# Binder design on the helices and strand edge of S-adenosylmethionine decarboxylase

The surface in question spans two helices and a neighboring strand of the S-adenosylmethionine decarboxylase proenzyme from Bacillota. A 69-residue minibinder covers it with a four-stranded sheet and adjoining loops.

Target sequence: MRALGRHVLAEVYGCSFEILNDIKKVEEIMVKAALEAGAEIREVCFHKFSPQGVSGVVVISESHLAIHTWPELGYAAVDVFTCGERVNPWDACRYLTEKFKAADVHATEIERGVIEPPQAAAVNL

Starting binder: EEPYKVFVYMDDLDKDEAEAIAKALSEEGLKNPQVVKSSGGYMVVLVAELTEEEIEELAKKYGAKIEKR

This is the structural model for those sequences.
């Protein structure tokens, strides 16, 4: 493995106001997305904003999933960050976009933790 | 009878309820029921392979939400 983790960033469009503004439903969908990807869940934290919107995180053994919703725009910004080979972030992304009933999704994967060993030559004695 | 891959989800629990349910599910042979602290209280969540009869029994006994994967 060349990188420590895989980070899927998803733009989720055309969702219903009612789903995106429902903190319990958003939490349920995100938790199930983590389970679909094969993750072990450690903790969740979700917050409902006034007058609308939900932000939250699902902490998993191998990193996290995160979301912030703009129900008035039918839009959510989603992060799925996983480490190791066991958990597939695209399985989580597919599940949650289907359950939010997105009309359109634009998602990309970024490698995280591309680390090179320290070079001893700079301090040779 | 062919089993289904399912999510099992229970929410709005207090801590003692969630721990008791997770313990009971483990004793019934279900793998890795997870007690998760959340904004609405506690949840118990797991994935399982259950027959239709087992799904009906679990939903009735614990009030679980069960979704076929």
């Amino acid at each position: 493995m060349r990188a420590l983790g895989r980070h899927v960033l998803a733009e989720v469009y055309g969702c219903s106001f009612e789903i995106l503004n429902d903190i319990k439903k958003v939490e349920e969908i995100m938790v199930k997305a983590a389970l679909e990807a094969g993750a072990e869940i450690r903790e969740v934290c979700f917050h409902k904003f006034s007058p609308q919107g939900v932000s939250g995180v699902v902490v998993i053994s191998e990193s996290h999933l995160a979301i912030h919703t703009w129900p008035e725009l039918g839009y959510a910004a989603v992060d799925v960050f996983t480490c190791g080979e066991r958990v597939n972030p695209w399985d989580a992304c597919r599940y949650l976009t289907e359950k939010f009933k997105a009309a359109d999704v634009h998602a990309t994967e970024i490698e995280r933790g591309v680390i090179e060993p320290p070079q001893a030559a700079a301090v040779n004695l | 009878e062919e089993p289904y891959k399912v999510f099992v989800y229970m929410d709005d629990l207090d801590k003692d309820e969630a721990e008791a349910i997770a313990k009971a599910l483990s004793e019934e042979g279900l793998k890795n029921p997870q007690v998760v602290k959340s904004s609405g209280g506690y949840m118990v969540v797991l994935v399982a392979e259950l027959t239709e009869e087992e799904i009906e029994e679990l939903a009735k006994k614990y009030g679980a939400k069960i979704e076929k994967r």

All structures and effects on binding here are computed estimates, untested by experiment. Every replacement is made in the binder, and each variant is compared with its parent, the best design up to that point.

## The helix face and strand edge

Binder Phe7, on the first strand, rests against target Lys32, Leu35, Glu36 and Tyr95, while loop residue Ser38 grazes target Glu27 and Val44. How would binding shift with Phe7Trp/Ser38His? It is predicted to weaken sharply. His38 gains a hydrogen bond to target Glu27, but Trp7 loses touch with target Glu36, and binder Glu67 loses its salt bridge to target Lys99. The larger ring may fit poorly, though either replacement could be responsible.

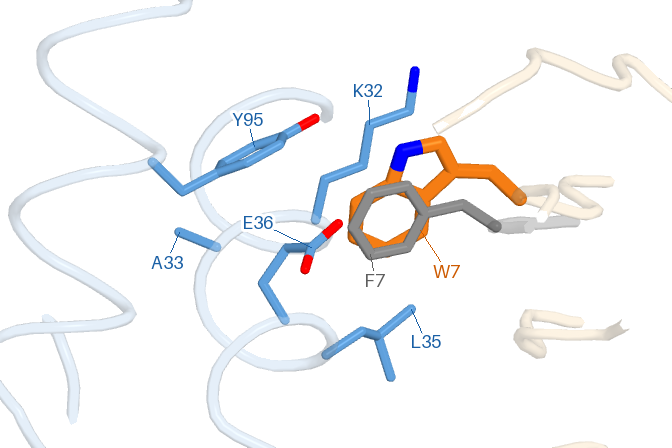
Phe7Trp beside target Lys32, Leu35, Glu36 and Tyr95, with the old side chain gray, the new one orange and the target blue. These views use one predicted model apiece and draw its polar contacts as dashes; the text goes by what most predictions agree on, which may be fewer bonds.

On the fourth strand, binder Glu67 forms salt bridges with target Lys32 and Lys99 and a hydrogen bond with Tyr95. Binder Arg69 pairs with target Glu36. Does Glu67Lys/Arg69Gln outperform the parent? No, it is expected to bind far less well. Lys67 turns to target Glu28, and Gln69 hydrogen-bonds to target Glu36 and Tyr95. These contacts apparently cannot make up for the original charge pairs.

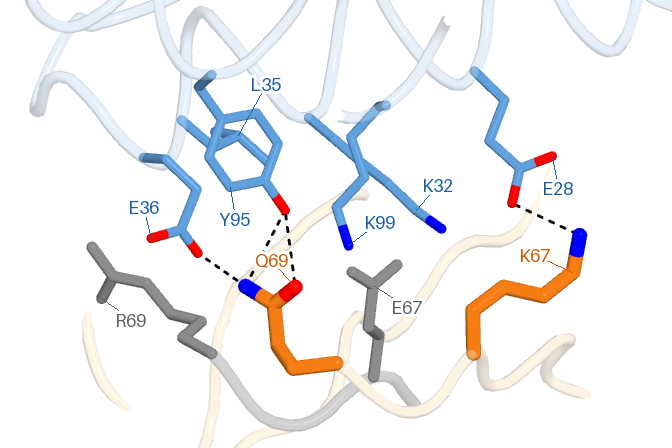
Glu67Lys/Arg69Gln with target Glu28, Lys32, Glu36, Tyr95 and Lys99.

Binder Val36, on the second strand, lies against target Ile41, Glu43 and Val44. Is Val36Lys likely to harm binding? No, the prediction is a large gain, and this variant becomes the parent. Lys36 hydrogen-bonds to the backbone of target Ile41 and lies along Ile41 and Arg42. Binder Ser39 picks up target Ile23 and Glu27, while binder Asp11, Gln34 and Lys37 each lose a polar contact. Lysine's long, amine-tipped chain seems to let the binder settle into a better position.

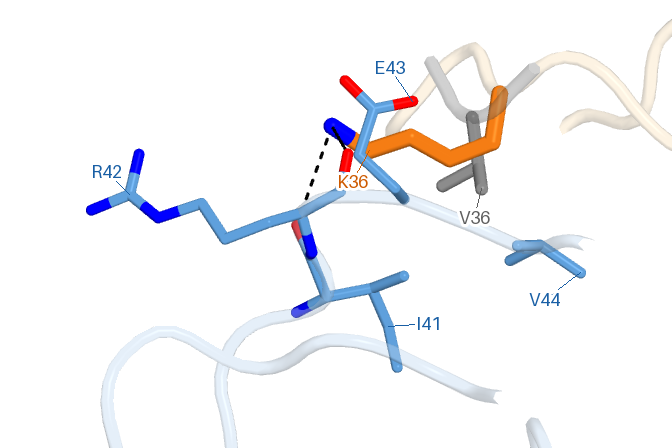
Val36Lys beside target Ile41, Arg42, Glu43 and Val44.

## The rim of the interface

Binder Gly40 sits in a loop without lasting target contact. What would Gly40Arg do to binding? It would probably weaken it greatly. Arg40 reaches target Ile23 and Lys24, but binder Ser39 loses its hold on target Ile23 and Glu27. The loop may need glycine's flexibility to position Ser39.

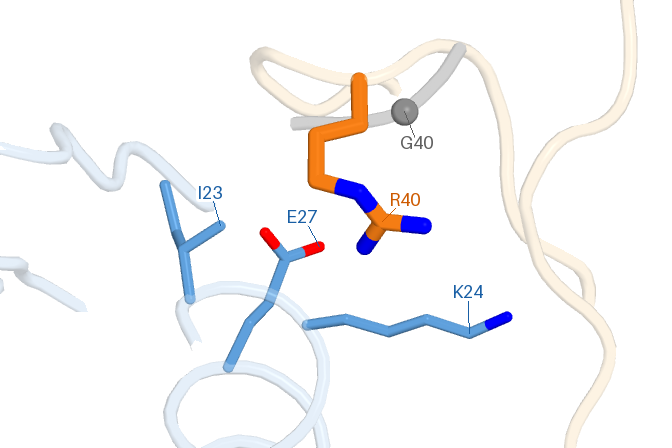
Gly40Arg near target Ile23, Lys24 and Glu27.

Binder Glu67 still links target Lys32, Tyr95 and Lys99. Does Glu67Asp improve on the parent? No, predicted binding falls steeply. Asp67 keeps only the Lys32 bridge and sits near the like charge of target Glu28. Being one carbon shorter, it probably cannot span both helices, so the same charge is not enough.

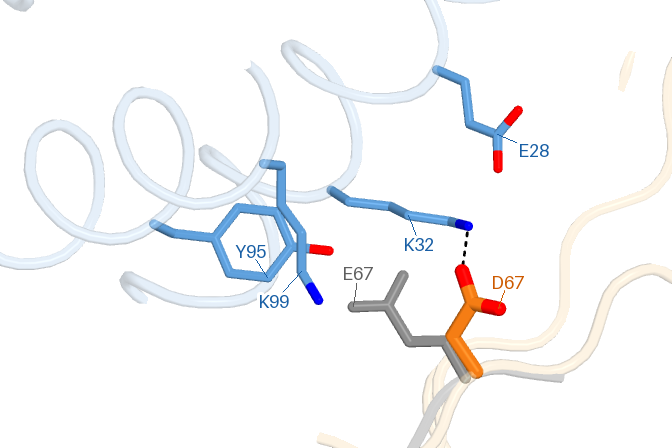
Glu67Asp among target Glu28, Lys32, Tyr95 and Lys99.

Binder Asp12, in a loop, pairs with target Lys24, and Met43, on the third strand, touches target Glu27 and Val31. Should Asp12Ile/Met43Phe be harmful? Yes, the modeled loss is large. Ile12 finds no stable partner, and Phe43 contacts target Val31 and Val44. The missing salt bridge, the rigid ring or both could account for it.

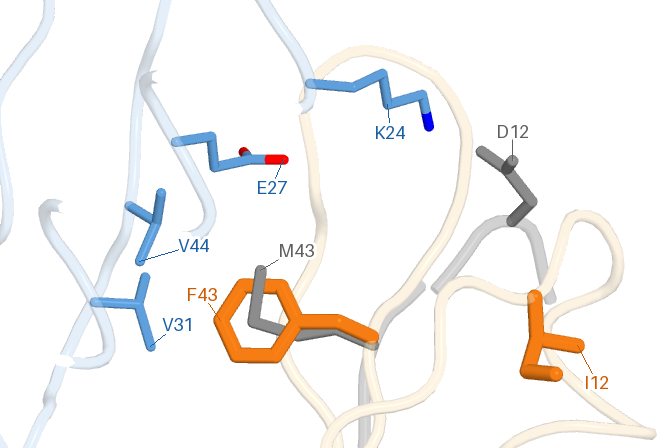
Asp12Ile/Met43Phe with target Lys24, Glu27, Val31 and Val44.

## The first strand and its surroundings

Binder Lys5 has no consistent partner, and Phe7 sits on target Lys32, Leu35, Glu36 and Tyr95. How would binding respond to Lys5Arg/Phe7Leu? It would probably strengthen, and the pair is carried into the new parent. Arg5 forms a salt bridge with target Glu36 and a hydrogen bond to its backbone, while Leu7 keeps all four neighbors. Arginine's broad charged tip and leucine's smaller size may both help.

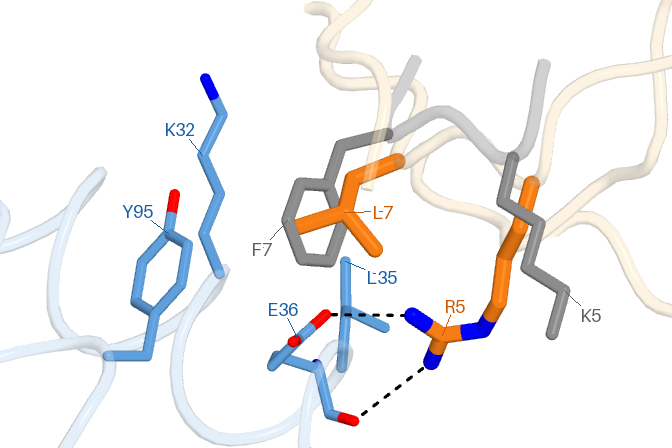
Lys5Arg/Phe7Leu against target Lys32, Leu35, Glu36 and Tyr95.

Binder Tyr9 lies across target Glu28, Val31 and Lys32. Is Tyr9Asn better than the parent? No, it is predicted to bind less well. Asn9 touches only Lys32, and binder Asp11 ends up near the like charge of target Glu28. A small amide likely covers too little of this helix.

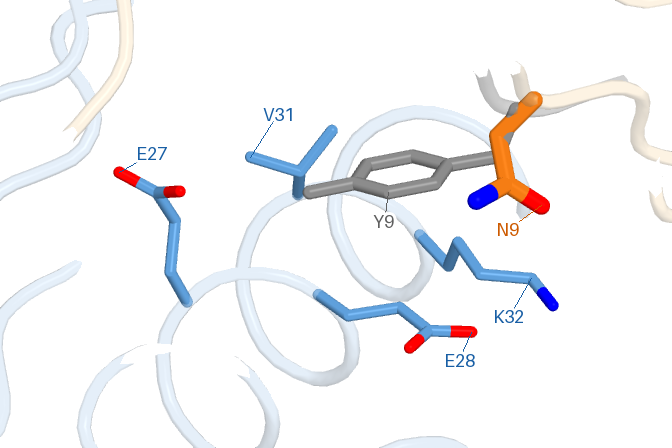
Tyr9Asn beside target Glu27, Glu28, Val31 and Lys32.

Binder Arg5 holds target Glu36, and Leu7 fills the patch around target Leu35 and Tyr95. Is Arg5Gly/Leu7Gly likely to hurt? Yes, predicted binding is far poorer, and no reliable bound arrangement emerges. Removing both side chains presumably costs their contacts, and glycines may also loosen the strand.

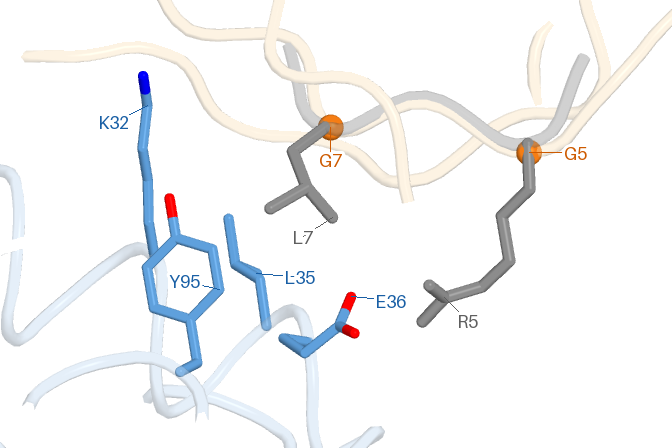
Arg5Gly/Leu7Gly laid onto the parent's pose, with target Lys32, Leu35, Glu36 and Tyr95.

Binder Leu7 occupies that same patch, while Ser39 touches target Ile23 and hydrogen-bonds twice with Glu27. Where would Leu7Lys/Ser39His take binding? Far down, according to the prediction, with the binder's placement left uncertain. A charge beside target Leu35 or a bulky ring in the loop could each be at fault.

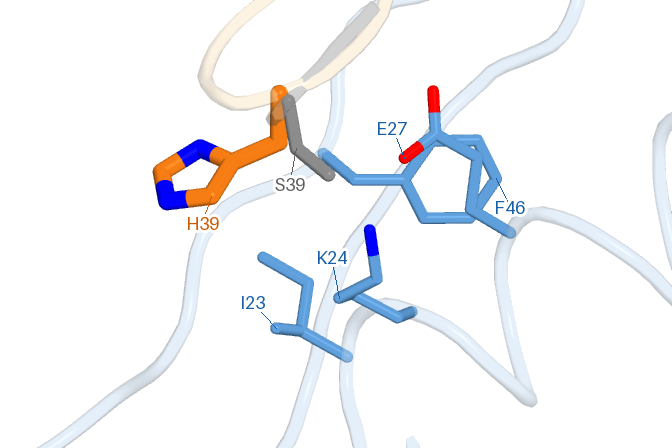
Ser39His laid onto the parent's pose, near target Ile23, Lys24, Glu27 and Phe46.

Binder Lys37 only brushes target Val44, whereas Leu7 contacts target Lys32, Leu35, Glu36 and Tyr95. Does Leu7Glu/Lys37Ser beat the parent? No, it is expected to fall far short. Ser37 remains marginal, and Glu7 loses Lys32 and Tyr95 while sitting close to the negative Glu36. Binder Glu67 also loses its bridge to target Lys32. Repulsion at position 7 is plausible, though it is not tested alone.

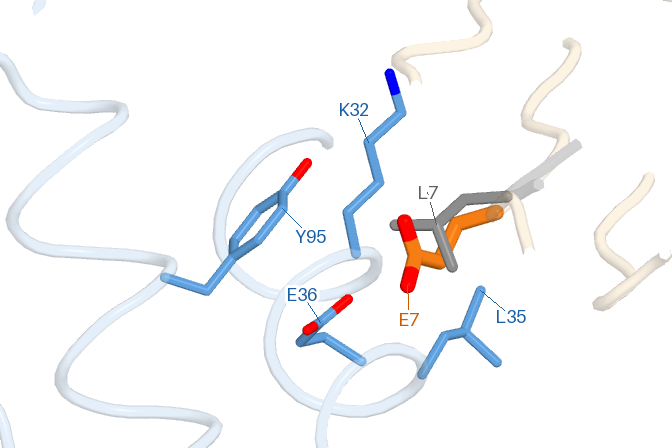
Leu7Glu among target Lys32, Leu35, Glu36 and Tyr95.

Binder Arg5 engages both the side chain and backbone of target Glu36, and Ser38 skims target Glu27. Would Arg5Tyr/Ser38Gln be damaging? Yes, severely so in the model, which cannot place the binder with confidence. Tyrosine cannot form arginine's salt bridge, but the larger residue at 38 may matter too.

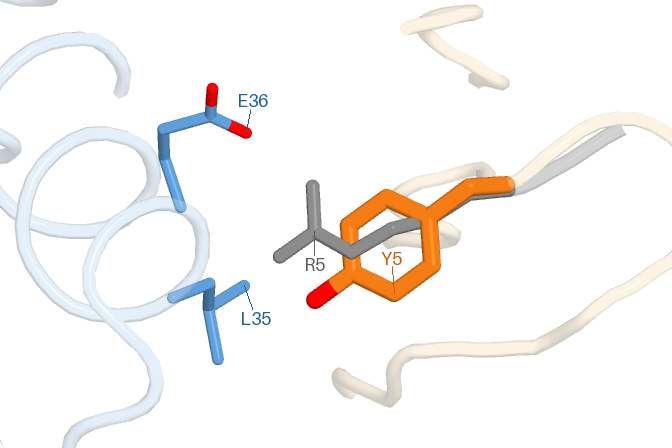
Arg5Tyr laid onto the parent's pose, beside target Leu35 and Glu36.

The ring of binder Tyr9 covers target Glu28, Val31 and Lys32. How would binding change with Tyr9Arg? It would likely weaken a great deal. Arg9 gains a salt bridge to target Glu27 and still touches Glu28, but leaves Val31 and Lys32. Binder Lys65 also loses its bridge to target Glu28. As with asparagine, the inference is that broad coverage by the ring matters here.

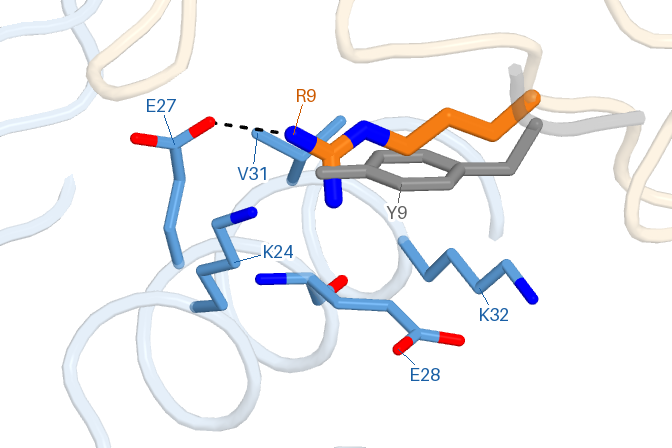
Tyr9Arg near target Glu27, Glu28, Val31 and Lys32.

## The sheet face and adjoining loop

Binder Val45, on the third strand, meets target Leu35. Does Val45Lys do better than the parent? No, it is predicted to do much worse, with no dependable binding position. The likely cost is burying a long, charged side chain against a hydrophobic one.

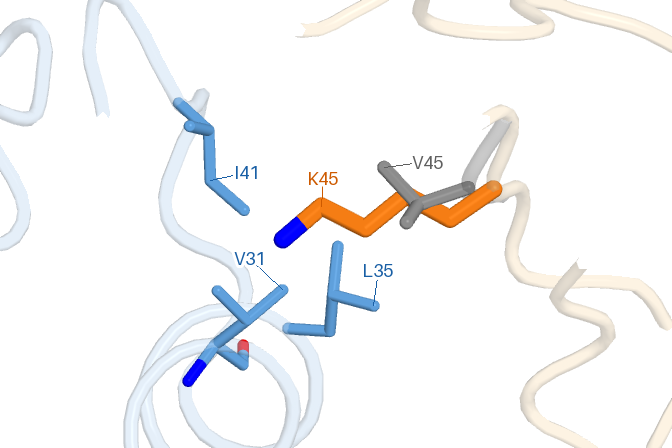
Val45Lys laid onto the parent's pose, with target Val31, Leu35 and Ile41.

Binder Leu7 nestles among target Lys32, Leu35, Glu36 and Tyr95. Is Leu7Phe likely to be harmful? Yes, predicted binding declines. Phe7 touches the same four residues, but binder Arg5 loses its hydrogen bond to the target Glu36 backbone, and binder Val45 loses target Leu35. This single replacement shows leucine is favored in this parent, perhaps because the ring holds its neighbors away from the helix.

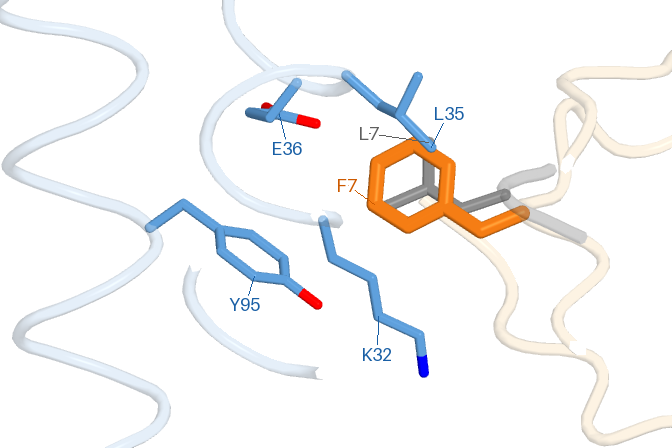
Leu7Phe against target Lys32, Leu35, Glu36 and Tyr95.

Binder Tyr9 spans target Glu28, Val31 and Lys32, and Ser38 lightly touches target Glu27. What happens to binding with Tyr9Lys/Ser38Arg? It is expected to drop sharply, and the modeled complex becomes unreliable. Although both positive side chains could in principle pair with target glutamates, losing the ring probably hurts again, and Arg38 may contribute.

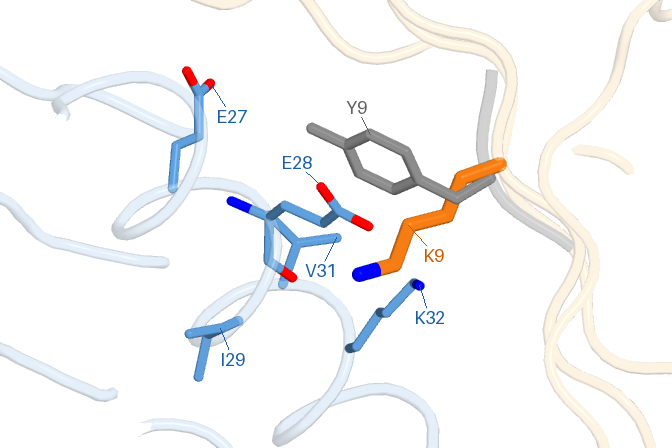
Tyr9Lys laid onto the parent's pose, beside target Glu27, Glu28, Val31 and Lys32.

Binder Ser39 contacts target Ile23 and Glu27, while Lys65, on the fourth strand, pairs with target Glu28. Does Ser39Thr/Lys65Ser outperform the parent? Yes, it is predicted to bind better and is kept. Thr39 retains both hydrogen bonds to Glu27 but no longer rests on Ile23, and Ser65 trades the salt bridge for a hydrogen bond to target Lys32. The contacts do not clearly explain the gain or say which replacement earns it.

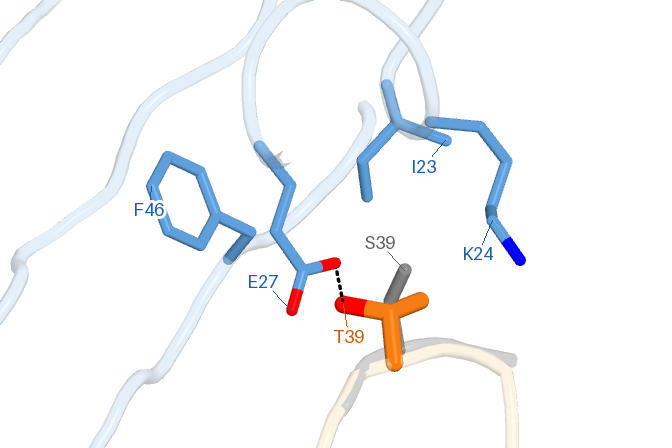
Ser39Thr near target Ile23, Lys24, Glu27 and Phe46.

## What the target wants from a binder

The best design overall carries Lys5Arg/Phe7Leu/Val36Lys/Ser39Thr/Lys65Ser. Its interface is modeled with confidence, and it is predicted to bind far better than the starting binder.

Final binder: EEPYRVLVYMDDLDKDEAEAIAKALSEEGLKNPQVKKSTGGYMVVLVAELTEEEIEELAKKYGASIEKR

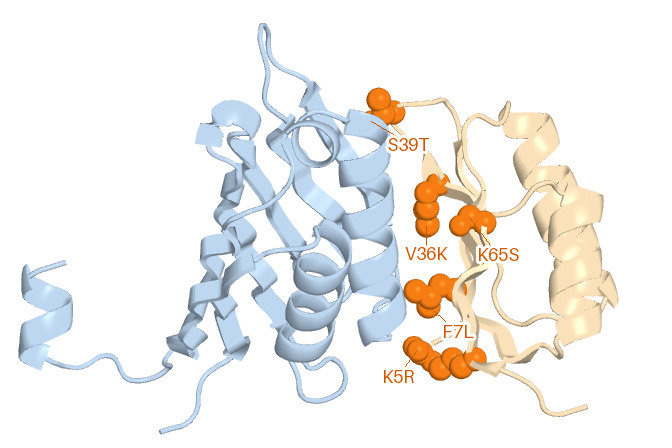
The whole final complex, with the target pale blue, the binder pale orange and the side chains that differ from the start as orange spheres.

The predictions favor a hydrophobic center over target Val31 and Leu35: leucine at binder position 7, tyrosine's broad ring at 9 and a small nonpolar residue such as valine at 45. Around it, they favor long polar side chains, with Lys36 reaching the target Ile41 backbone and Glu67 spanning target Lys32, Tyr95 and Lys99. In the loop, they favor a small hydroxyl residue at 39 facing target Glu27, followed by Gly40.

With less certainty, because these positions change only in pairs, the predictions support binder Arg5 and Arg69 against target Glu36, binder Asp12 against target Lys24, and binder Ser65 beside target Lys32.

They argue against charge in the hydrophobic center, large rings at binder position 7, a shortened acid at 67 and probably bulky residues at 38 to 40. A new salt bridge or hydrogen bond is not expected to help if it displaces the close fit around it.